A nanobody against a HipA N-terminal domain-containing protein

We start with a 126-residue nanobody that sits side-on against its target, a HipA N-terminal domain-containing protein from Gammaproteobacteria, using its framework as well as its CDR loops. All structures and binding effects here are computed, and would need experiments to confirm them.

The target reads: MGRKVNVFMFGKLAGTIEEFNDQFAFTYSDNYKGKSVSLSLPIAQKTHLSKELHPYFTGLIPEGWLKKRFSEIQKIDERDTFGLLSANGADLLGAITVLPYVREHDSAKQVINT

The starting binder reads: QVQLVESGGGLVQAGDSLRLSCAASGRLSSSTIMAWFRQAPGKEREFVAAIIWGGGRTYYADSVRGRFTISKDNAKNTVNLRMNSLKSEDTAIYYCAALEIRISSGYSSLEFSVYWGQGTQVTVSS

Predicted complex (target, then binder):
């Protein structure tokens, strides 16, 4: 099991991003009735697979000097765009917020290996 | 460590309102995410609502948005879920959770801590 997060659009749960087997899946929630999170992620397609984090989500991460600075402060490799998104997901500008996905068996710790 | 105790569950009729409360014993940081989850028989535990403890921003599952309201009371160290227009599909055990995202010192890892309450049963009869 790889890393997983919830994606909210305007405070509504829209779906999840899951990392596994060197790829990523963005999946809309079954109950989500809002707009597509991006024109490149149409809601008509429930699951969007990609080898890297989808460019829409990568584009939410601070760029340049700020990205390098967050990588240094947070001790997350700047090439780990999913890690940076997850760690900064509550503070993104715009409509999208990213929060941890929690499973019922989670307790005091969940370790996500790369 | 944080201990969480839910209260306020019970048996109600469809269309009724109910208020759940979650009391935290222990310090909650401003970055703590307080949340409600629910689990119906035979289903996985699902997200219901969340609130950022410090800033108070709220988040909802689409199935409850407009009917449920999450709120906090800093003085009582509690998080509440007011549930209006209840439906039979809202029947579940409701769990309070506290989530803290930890940034590990090592690259290539992301960790968080989850503290669960024991749950409170909500049953909505039609």
């Amino acid at each position: 099991m790889g890393r997983k997060v919830n994606v909210f659009m305007f405070g509504k749960l829209a779906g999840t991003i899951e990392e596994f087997n060197d790829q990523f899946a963005f999946t809309y929630s079954d109950n989500y009735k809002g707009k597509s999170v991006s024109l490149s992620l149409p809601i008509a397609q429930k699951t969007h697979l990609s080898k890297e984090l989808h460019p829409y989500f990568t584009g939410l991460i601070p760029e340049g000097w700020l990205k390098k600075r967050f990588s240094e402060i947070q001790k997350i490799d700047e090439r780990d765009t999913f890690g940076l998104l997850s760690a900064n997901g509550a503070d993104l500008l715009g409509a999208i917020t990213v929060l941890p996905y929690v499973r019922e068996h989670d307790s005091a710790k969940q370790v996500i290996n790369t | 460590q944080v201990q969480l105790v839910e209260s306020g569950g019970g048996l109600v009729q469809a269309g009724d309102s109910l208020r759940l409360s979650c009391a935290a014993s222990g310090r909650l940081s401003s970055s703590t995410i307080m949340a409600w989850f629910r689990q119906a028989p035979g289903k996985e535990r699902e997200f219901v609502a969340a609130i950022i403890w410090g800033g108070g921003r709220t988040y909802y599952a689409d199935s409850v948005r407009g009917r449920f309201t999450i709120s906090k009371d800093n003085a009582k160290n509690t998080v509440n879920l007011r549930m209006n227009s209840l439906k039979s599909e809202d029947t579940a055990i409701y769990y309070c959770a506290a989530l803290e995202i930890r940034i590990s010192s090592g690259y290539s890892s992301l960790e968080f801590s989850v503290y669960w309450g024991q749950g409170t049963q909500v049953t909505v009869s039609s």

Numbering runs sequentially along each chain, without an antibody scheme. The binder's Phe47 and Tyr59 rest on the target's strands around Phe8, while binder Tyr60 makes backbone hydrogen bonds with target Gly11 and Leu13. The binder's Ile33, Phe37, Leu99, Phe112, Val114 and Trp116 surround the target's Pro100 and Val102. We compare each step with the reference, meaning the best design so far.

If we give the binder Tyr115Trp, it is predicted to bind far better. Neither ring at this CDR3 position holds a steady target contact, so the benefit may be indirect. Next door, binder Val114 gains a backbone hydrogen bond with target Ala108, and farther away, binder Tyr59 settles against target Gly11. This variant becomes the reference.

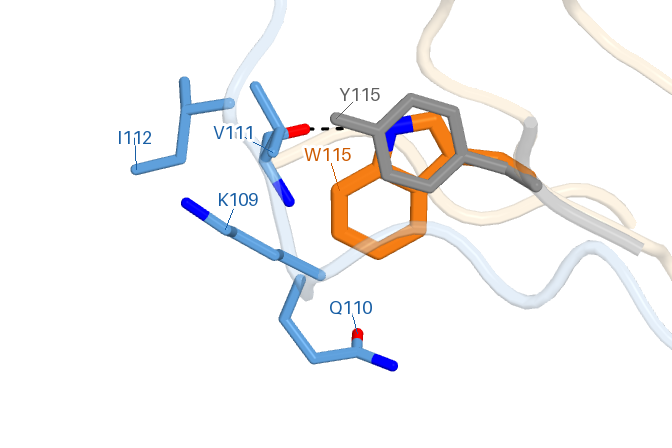
Tyr115Trp, with the old side chain gray, the new one orange, and target Lys109, Gln110, Val111 and Ile112 blue. Only one of the repeated predictions is pictured each time, with dashes for its possible hydrogen bonds; the text counts only contacts that most of the models share.

The Tyr59Ser/Val114Ile variant is expected to bind far less avidly than the reference. Tyr59, in CDR2, covers target Phe8, Gly11, Thr97 and Leu99, and Val114, in CDR3, meets target Val102 and Asp106. After the swaps, the binder cannot be placed reliably. Losing a broad ring is a plausible cause, but so is crowding from isoleucine. We keep neither.

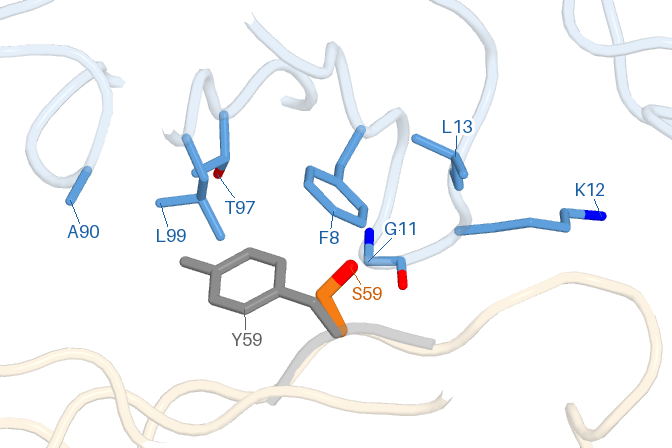
Tyr59Ser, laid onto the earlier pose, near target Phe8, Gly11, Thr97 and Leu99.

Bearing Ser105Asn/Tyr107His/Ser108Ala, all in CDR3, the binder is predicted to bind more strongly. Position 105 has no steady partner before or after. Histidine gives up the tyrosine's contacts, by now with target Ile76 and Asp77, while the new alanine takes over against Ile76. A methyl group may suit that nonpolar neighbour, though we cannot divide the credit. All three swaps go forward.

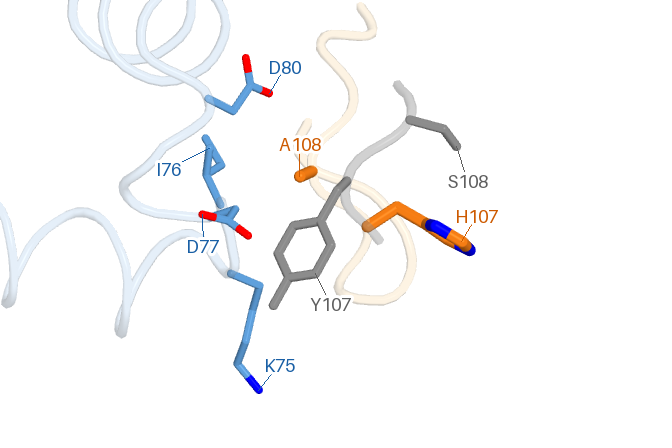
Tyr107His and Ser108Ala near target Lys75, Ile76, Asp77 and Asp80, with the old binder laid onto the new pose.

The binder bearing Phe112Ile is predicted to underperform the reference by a wide margin. This CDR3 phenylalanine stretches across target Pro100, Tyr101 and Val102, whereas isoleucine reaches only Pro100. Both are hydrophobic, which suggests that the length and flat face of the ring are what count. Phenylalanine stays.

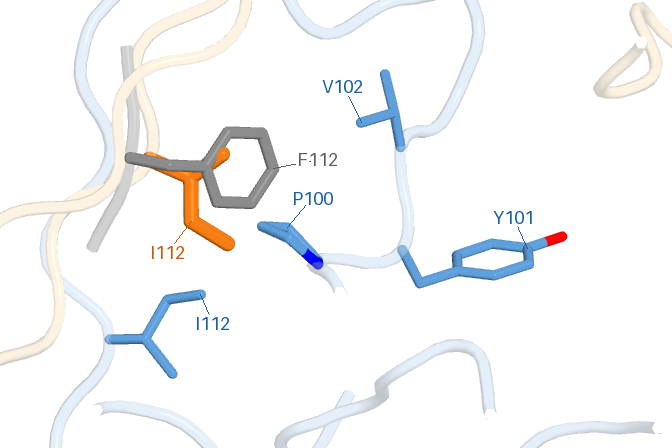
Phe112Ile beside target Pro100, Tyr101 and Val102.

Give the binder Tyr59Phe/Leu99Ile, and it is predicted to bind better. Phe59 keeps the tyrosine's partners, so the hydroxyl looks dispensable. In CDR3, leucine touches target Val102, while isoleucine, branching nearer the backbone, touches Pro100 too. Binder Trp116 also gains contact with target Glu104. A snugger fit here may explain the gain, though neither swap is tested alone. Both enter the reference.

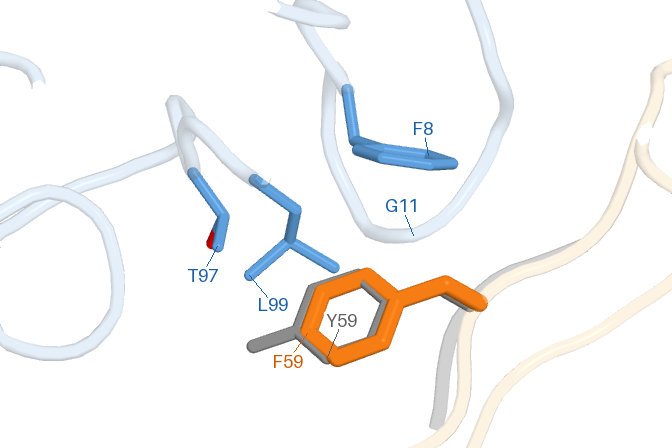
Tyr59Phe among target Phe8, Gly11, Thr97 and Leu99.

The Asn105Asp/Ala108Glu/Ser113Asn variant is expected to bind about as well as the reference. In CDR3, position 105 loses a faint touch on target Lys75, and position 108 trades its current packing against target Asp80 for a backbone hydrogen bond to Arg3. Position 113 goes from grazing target Ser107 to resting on target Ala108. These small exchanges may simply cancel, and the reference stands.

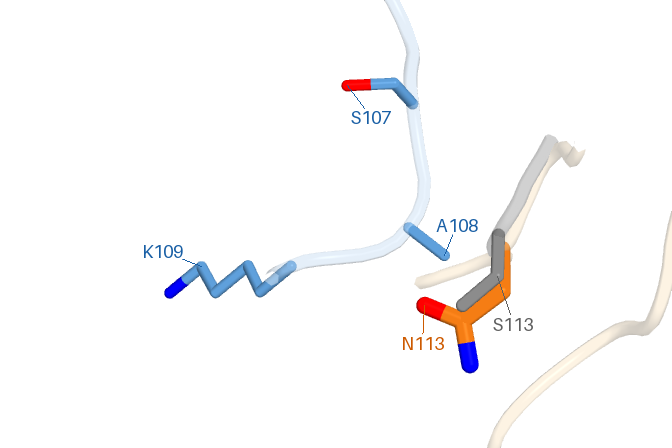
Ser113Asn beside target Ser107, Ala108 and Lys109.

With Val114Asn, the binder is expected to bind much less strongly. Valine sits against target Val102 and Asp106, and with asparagine there is no trustworthy pose to inspect. This time the effect belongs to one position. Presumably a polar amide, which is costly to pull away from water, makes a poor partner for the target's valine. We keep Val114.

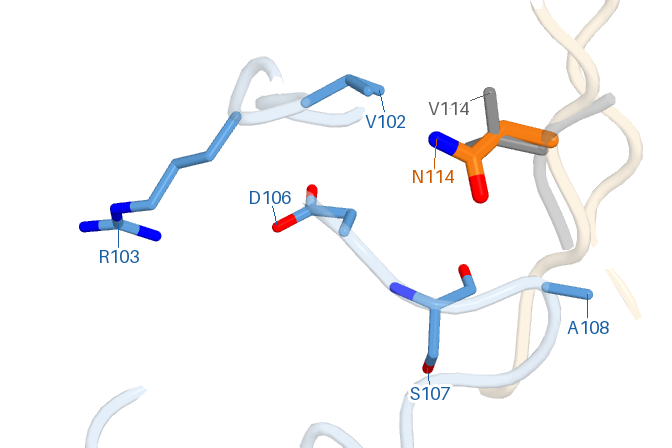
Val114Asn near target Val102, Asp106 and Ala108.

In the predictions, Ile33Tyr/Ile52Val/Phe59Ile falls far behind the reference. In CDR1, Ile33 rests on target Pro100; tyrosine instead lies against Ala90, Thr97 and Leu99 and hydrogen-bonds to the backbone of Gly89, Ala90 and Val98. In CDR2, Val52 presses on target Ala90, which isoleucine only brushes, while Ile59 keeps target Phe8 and Thr97 but loses Gly11 and Leu99.

The pose also shifts. Binder Tyr60 loses its backbone bond to target Leu13, and binder Asp62 its salt bridge to target Lys12. The new contacts apparently cannot repay that disruption, and we discard the set.

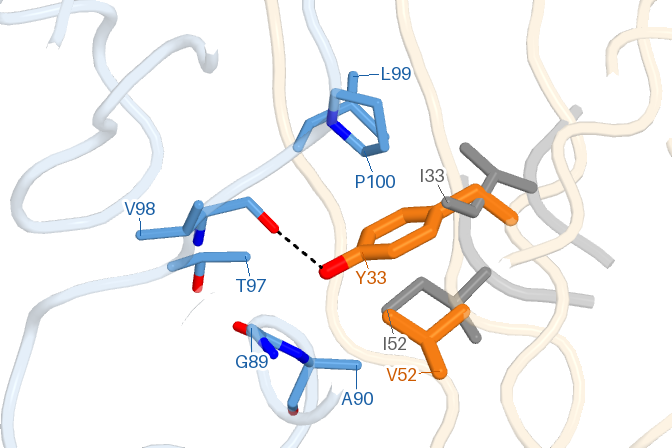
Ile33Tyr and Ile52Val near target Gly89, Ala90 and Thr97 through Pro100.

If the binder is given Ile101Asp, it is predicted to bind about the same. This CDR3 isoleucine leans on target Pro100, while aspartate only skims Pro100 and Ser86. So not every hydrophobic contact seems essential, perhaps because other binder residues also cover this proline. With nothing gained, isoleucine stays.

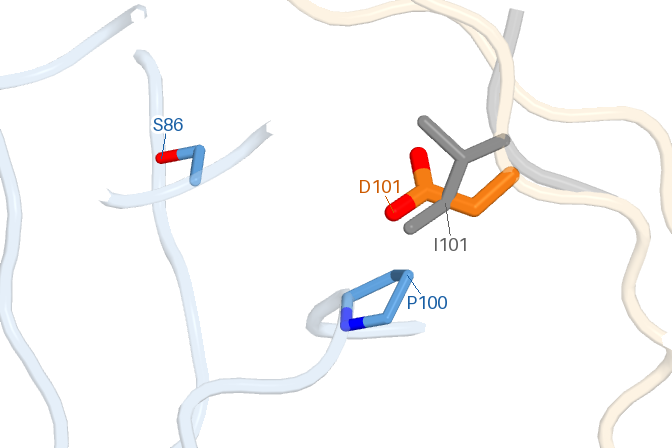
Ile101Asp beside target Ser86 and Pro100.

The Ile52Thr/Phe112Leu/Val114Leu variant is expected to bind far less avidly. In the reference, Ile52 hardly reaches target Ala90, but Phe112 covers target Pro100 and shares Val102 and Asp106 with binder Val114. The variant has no dependable pose. Earlier steps make us suspect the two leucines, which remain greasy but change the shape, though threonine may contribute. We keep the reference.

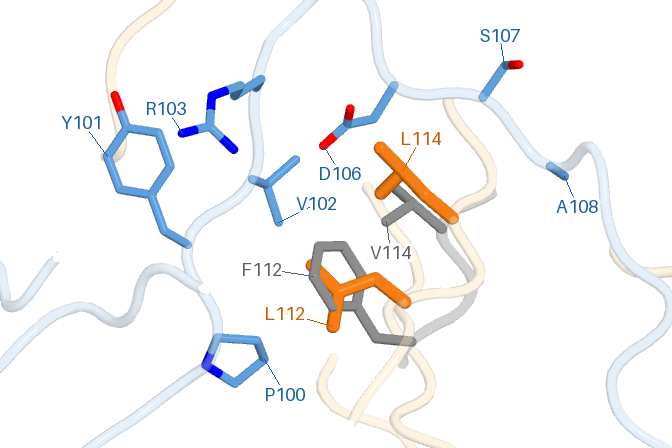
Phe112Leu and Val114Leu near target Pro100, Val102 and Asp106.

Carrying Ile52Phe/Val114Met, the binder is predicted to bind much more weakly. Both side chains grow, one beside target Ala90 and the other against target Val102 and Asp106. Crowding is a reasonable guess, but the modelled complex is too uncertain to show new contacts or single out either swap. Neither is retained.

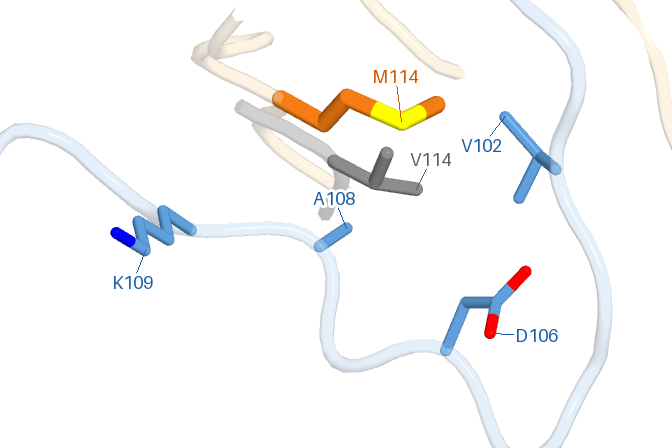
Val114Met near target Val102, Asp106, Ala108 and Lys109.

The binder bearing Ile103Phe is expected to perform like the reference. This CDR3 isoleucine touches target Gln74, Ile76 and Ala87, and phenylalanine keeps the helix residues Gln74 and Ala87 while letting go of Ile76. There seems to be room for a ring but no reward for it, so we leave isoleucine in place.

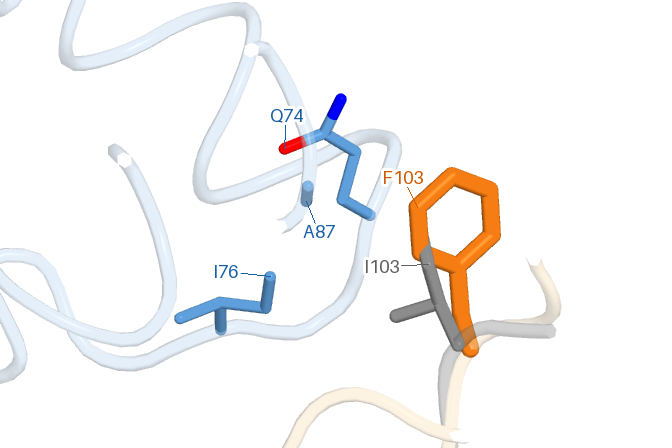
Ile103Phe beside target Gln74, Ile76 and Ala87.

If we introduce Phe59Tyr/Phe112Leu/Ser113Thr, the predicted binding is far worse. Tyrosine has the same partners as Phe59, and position 113 merely moves its light touch from target Ser107 to Ala108 and Lys109. Leu112, however, holds target Pro100 without Val102 or Asp106, and binder Ile99 slips off Pro100. That echoes Phe112Ile and points to the missing ring, without isolating it. The reference is unchanged.

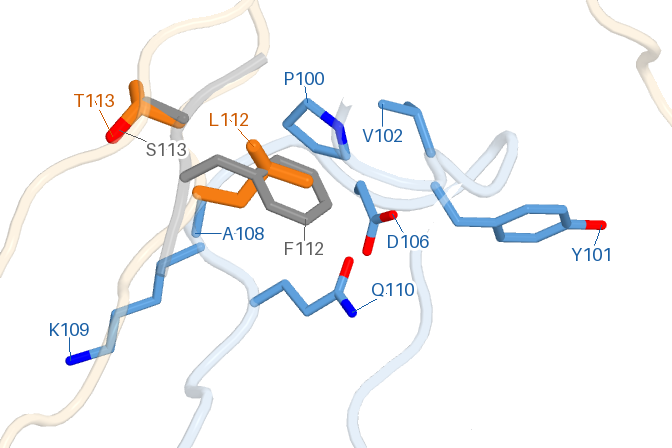
Phe112Leu and Ser113Thr near target Pro100, Val102, Asp106, Ala108 and Lys109.

The Ile33Thr/Ile99Ser/Phe112Ile variant is expected to bind much less avidly than the reference. All three original side chains meet target Pro100, and Ile99 and Phe112 also meet Val102. The replacements are smaller, two are polar, and no convincing pose emerges. They probably strip too much nonpolar surface from one patch, and we set them aside.

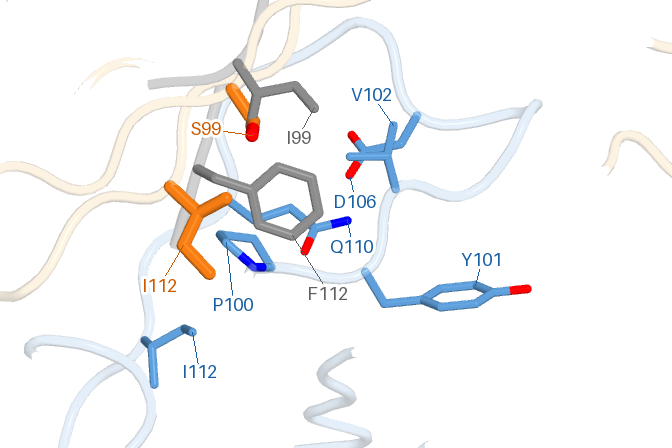
Ile99Ser and Phe112Ile near target Pro100, Tyr101, Val102 and Asp106.

Bearing Thr58Asn/Ile99Trp, the binder is predicted to bind less strongly. Position 58, in CDR2, just grazes target Gly11 either way. Tryptophan keeps target Val102 but loses Pro100. Elsewhere, target Glu104 exchanges a hydrogen bond from binder Gln39 for a salt bridge with Arg45, and binder Ile103 leaves target Gln74. The bulky indole may be nudging the interface out of its fit. Neither swap goes forward.

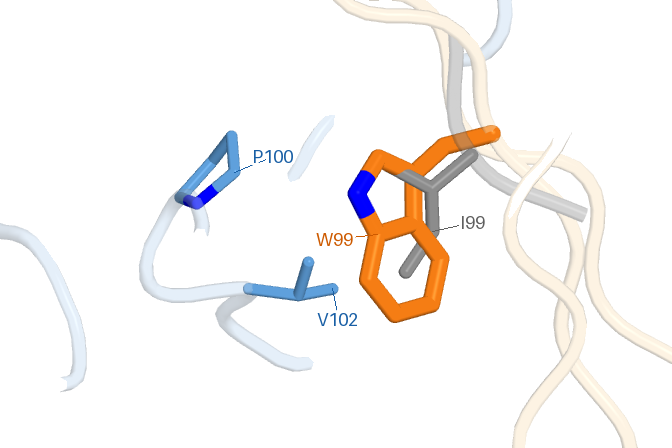
Ile99Trp beside target Pro100 and Val102.

With Ser109Asp, the binder's computed performance matches the reference. This CDR3 serine makes only glancing contact with target Arg3, and aspartate has no steady partner. We might expect an acid near an arginine to form a salt bridge, but none appears. Serine stays.

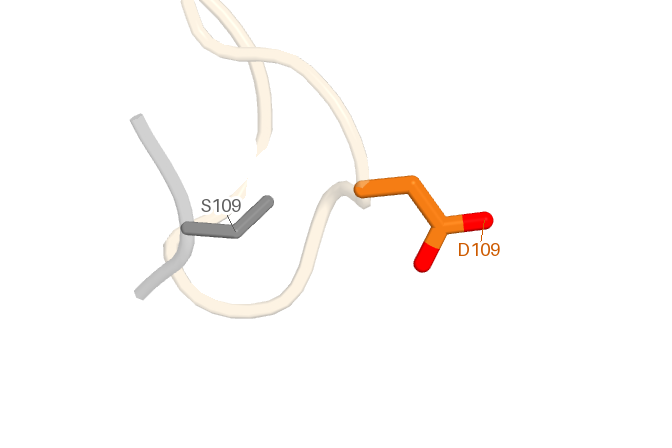
Ser109Asp, with the old binder laid onto the new pose and no target residue near enough to draw.

Given Ile103Val, the binder is predicted to bind much as before. Valine, one carbon smaller, holds on to target Gln74 and Ile76 but no longer reaches Ala87. Together with the phenylalanine result, this suggests a site that accepts hydrophobic side chains of several sizes. We stay with the reference.

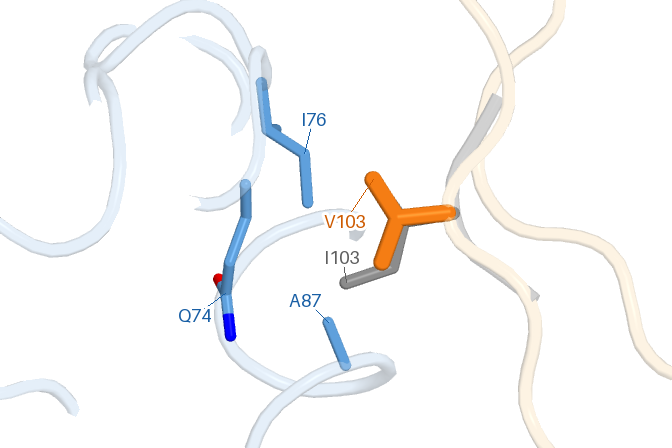
Ile103Val beside target Gln74, Ile76 and Ala87.

The Arg57Tyr/Ser104Arg/Ala108Gly variant is expected to bind far less avidly. In CDR2, Arg57 hydrogen-bonds to target Thr97 and the backbone of Ala90, whereas tyrosine finds no lasting contact. In CDR3, position 104 loses its faint touch on target Lys75, and glycine gives up the alanine's contact with target Asp80, merely brushing Lys75. Lost hydrogen bonds and a floppier loop could both contribute. We drop all three.

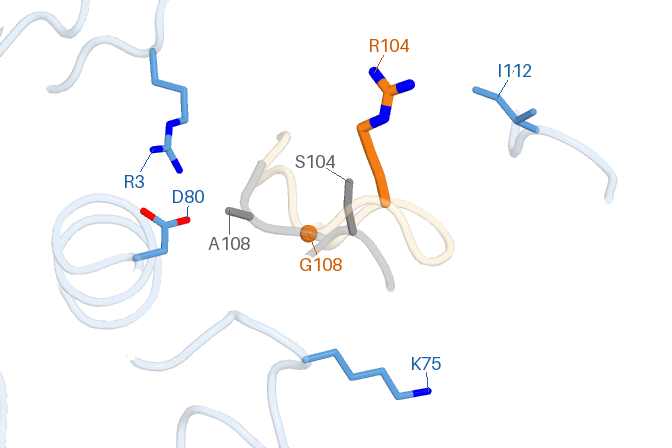
Ser104Arg and Ala108Gly with target Arg3, Lys75, Asp80 and Ile112.

With Ser104Arg/Gly106Ala, the predicted binding strength is about unchanged. Arginine, like serine, scarcely touches target Lys75. Alanine turns the glycine's slight contact with that lysine into packing and a backbone hydrogen bond, while binder Trp116 loses target Glu104, perhaps offsetting the gain. Since Arg104 is tolerated here, the previous step's loss more likely comes from position 57 or 108. The reference stands.

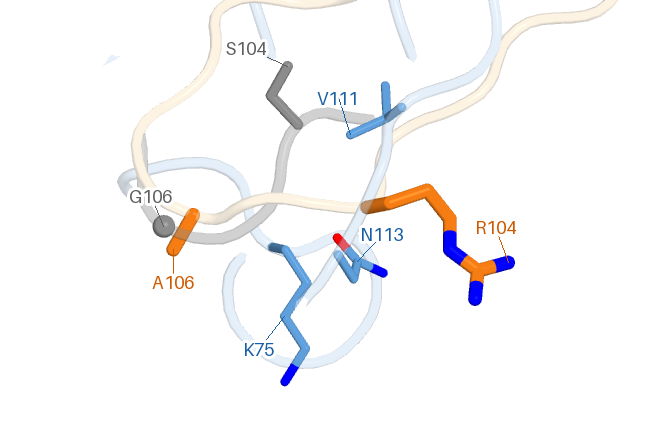
Ser104Arg and Gly106Ala with target Lys75, Val111 and Asn113, the old binder laid onto the new pose.

Our best design, then, carries Tyr59Phe/Leu99Ile/Ser105Asn/Tyr107His/Ser108Ala/Tyr115Trp. It is predicted to bind far better than the start, and its interface is modelled with confidence.

Its sequence is: QVQLVESGGGLVQAGDSLRLSCAASGRLSSSTIMAWFRQAPGKEREFVAAIIWGGGRTFYADSVRGRFTISKDNAKNTVNLRMNSLKSEDTAIYYCAAIEIRISNGHASLEFSVWWGQGTQVTVSS

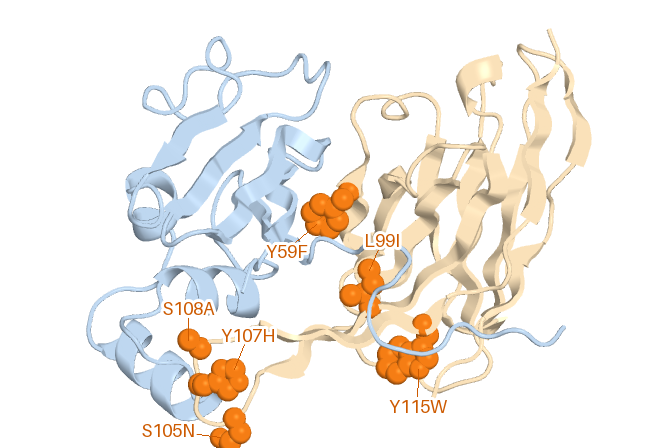
The whole final complex, with the target pale blue, the binder pale orange, and side chains that differ from the start as orange spheres.

So what does this target want? The predictions favor a closely fitted hydrophobic cover for its Pro100 and Val102. On the binder, that means an aromatic phenylalanine at 112 and a compact valine at 114, each supported by a single swap, and, less certainly, isoleucines at 33 and 99. They also favor tryptophan at 115, which in the final model rests on target Ala108.

Along the target's strands, they favor a ring at binder position 59 over target Phe8, Gly11, Thr97 and Leu99, flanked by hydrogen bonds from binder Arg57 and the Tyr60 backbone, though that evidence comes from combined swaps. Binder positions 101, 103 and 109 look more forgiving, and added negative charge in CDR3 brings no predicted gain. What the predictions tell us to avoid is an aliphatic residue at 112, a polar one at 114, and probably also extra bulk at 33, 99 or 114, or the loss of the ring at 59.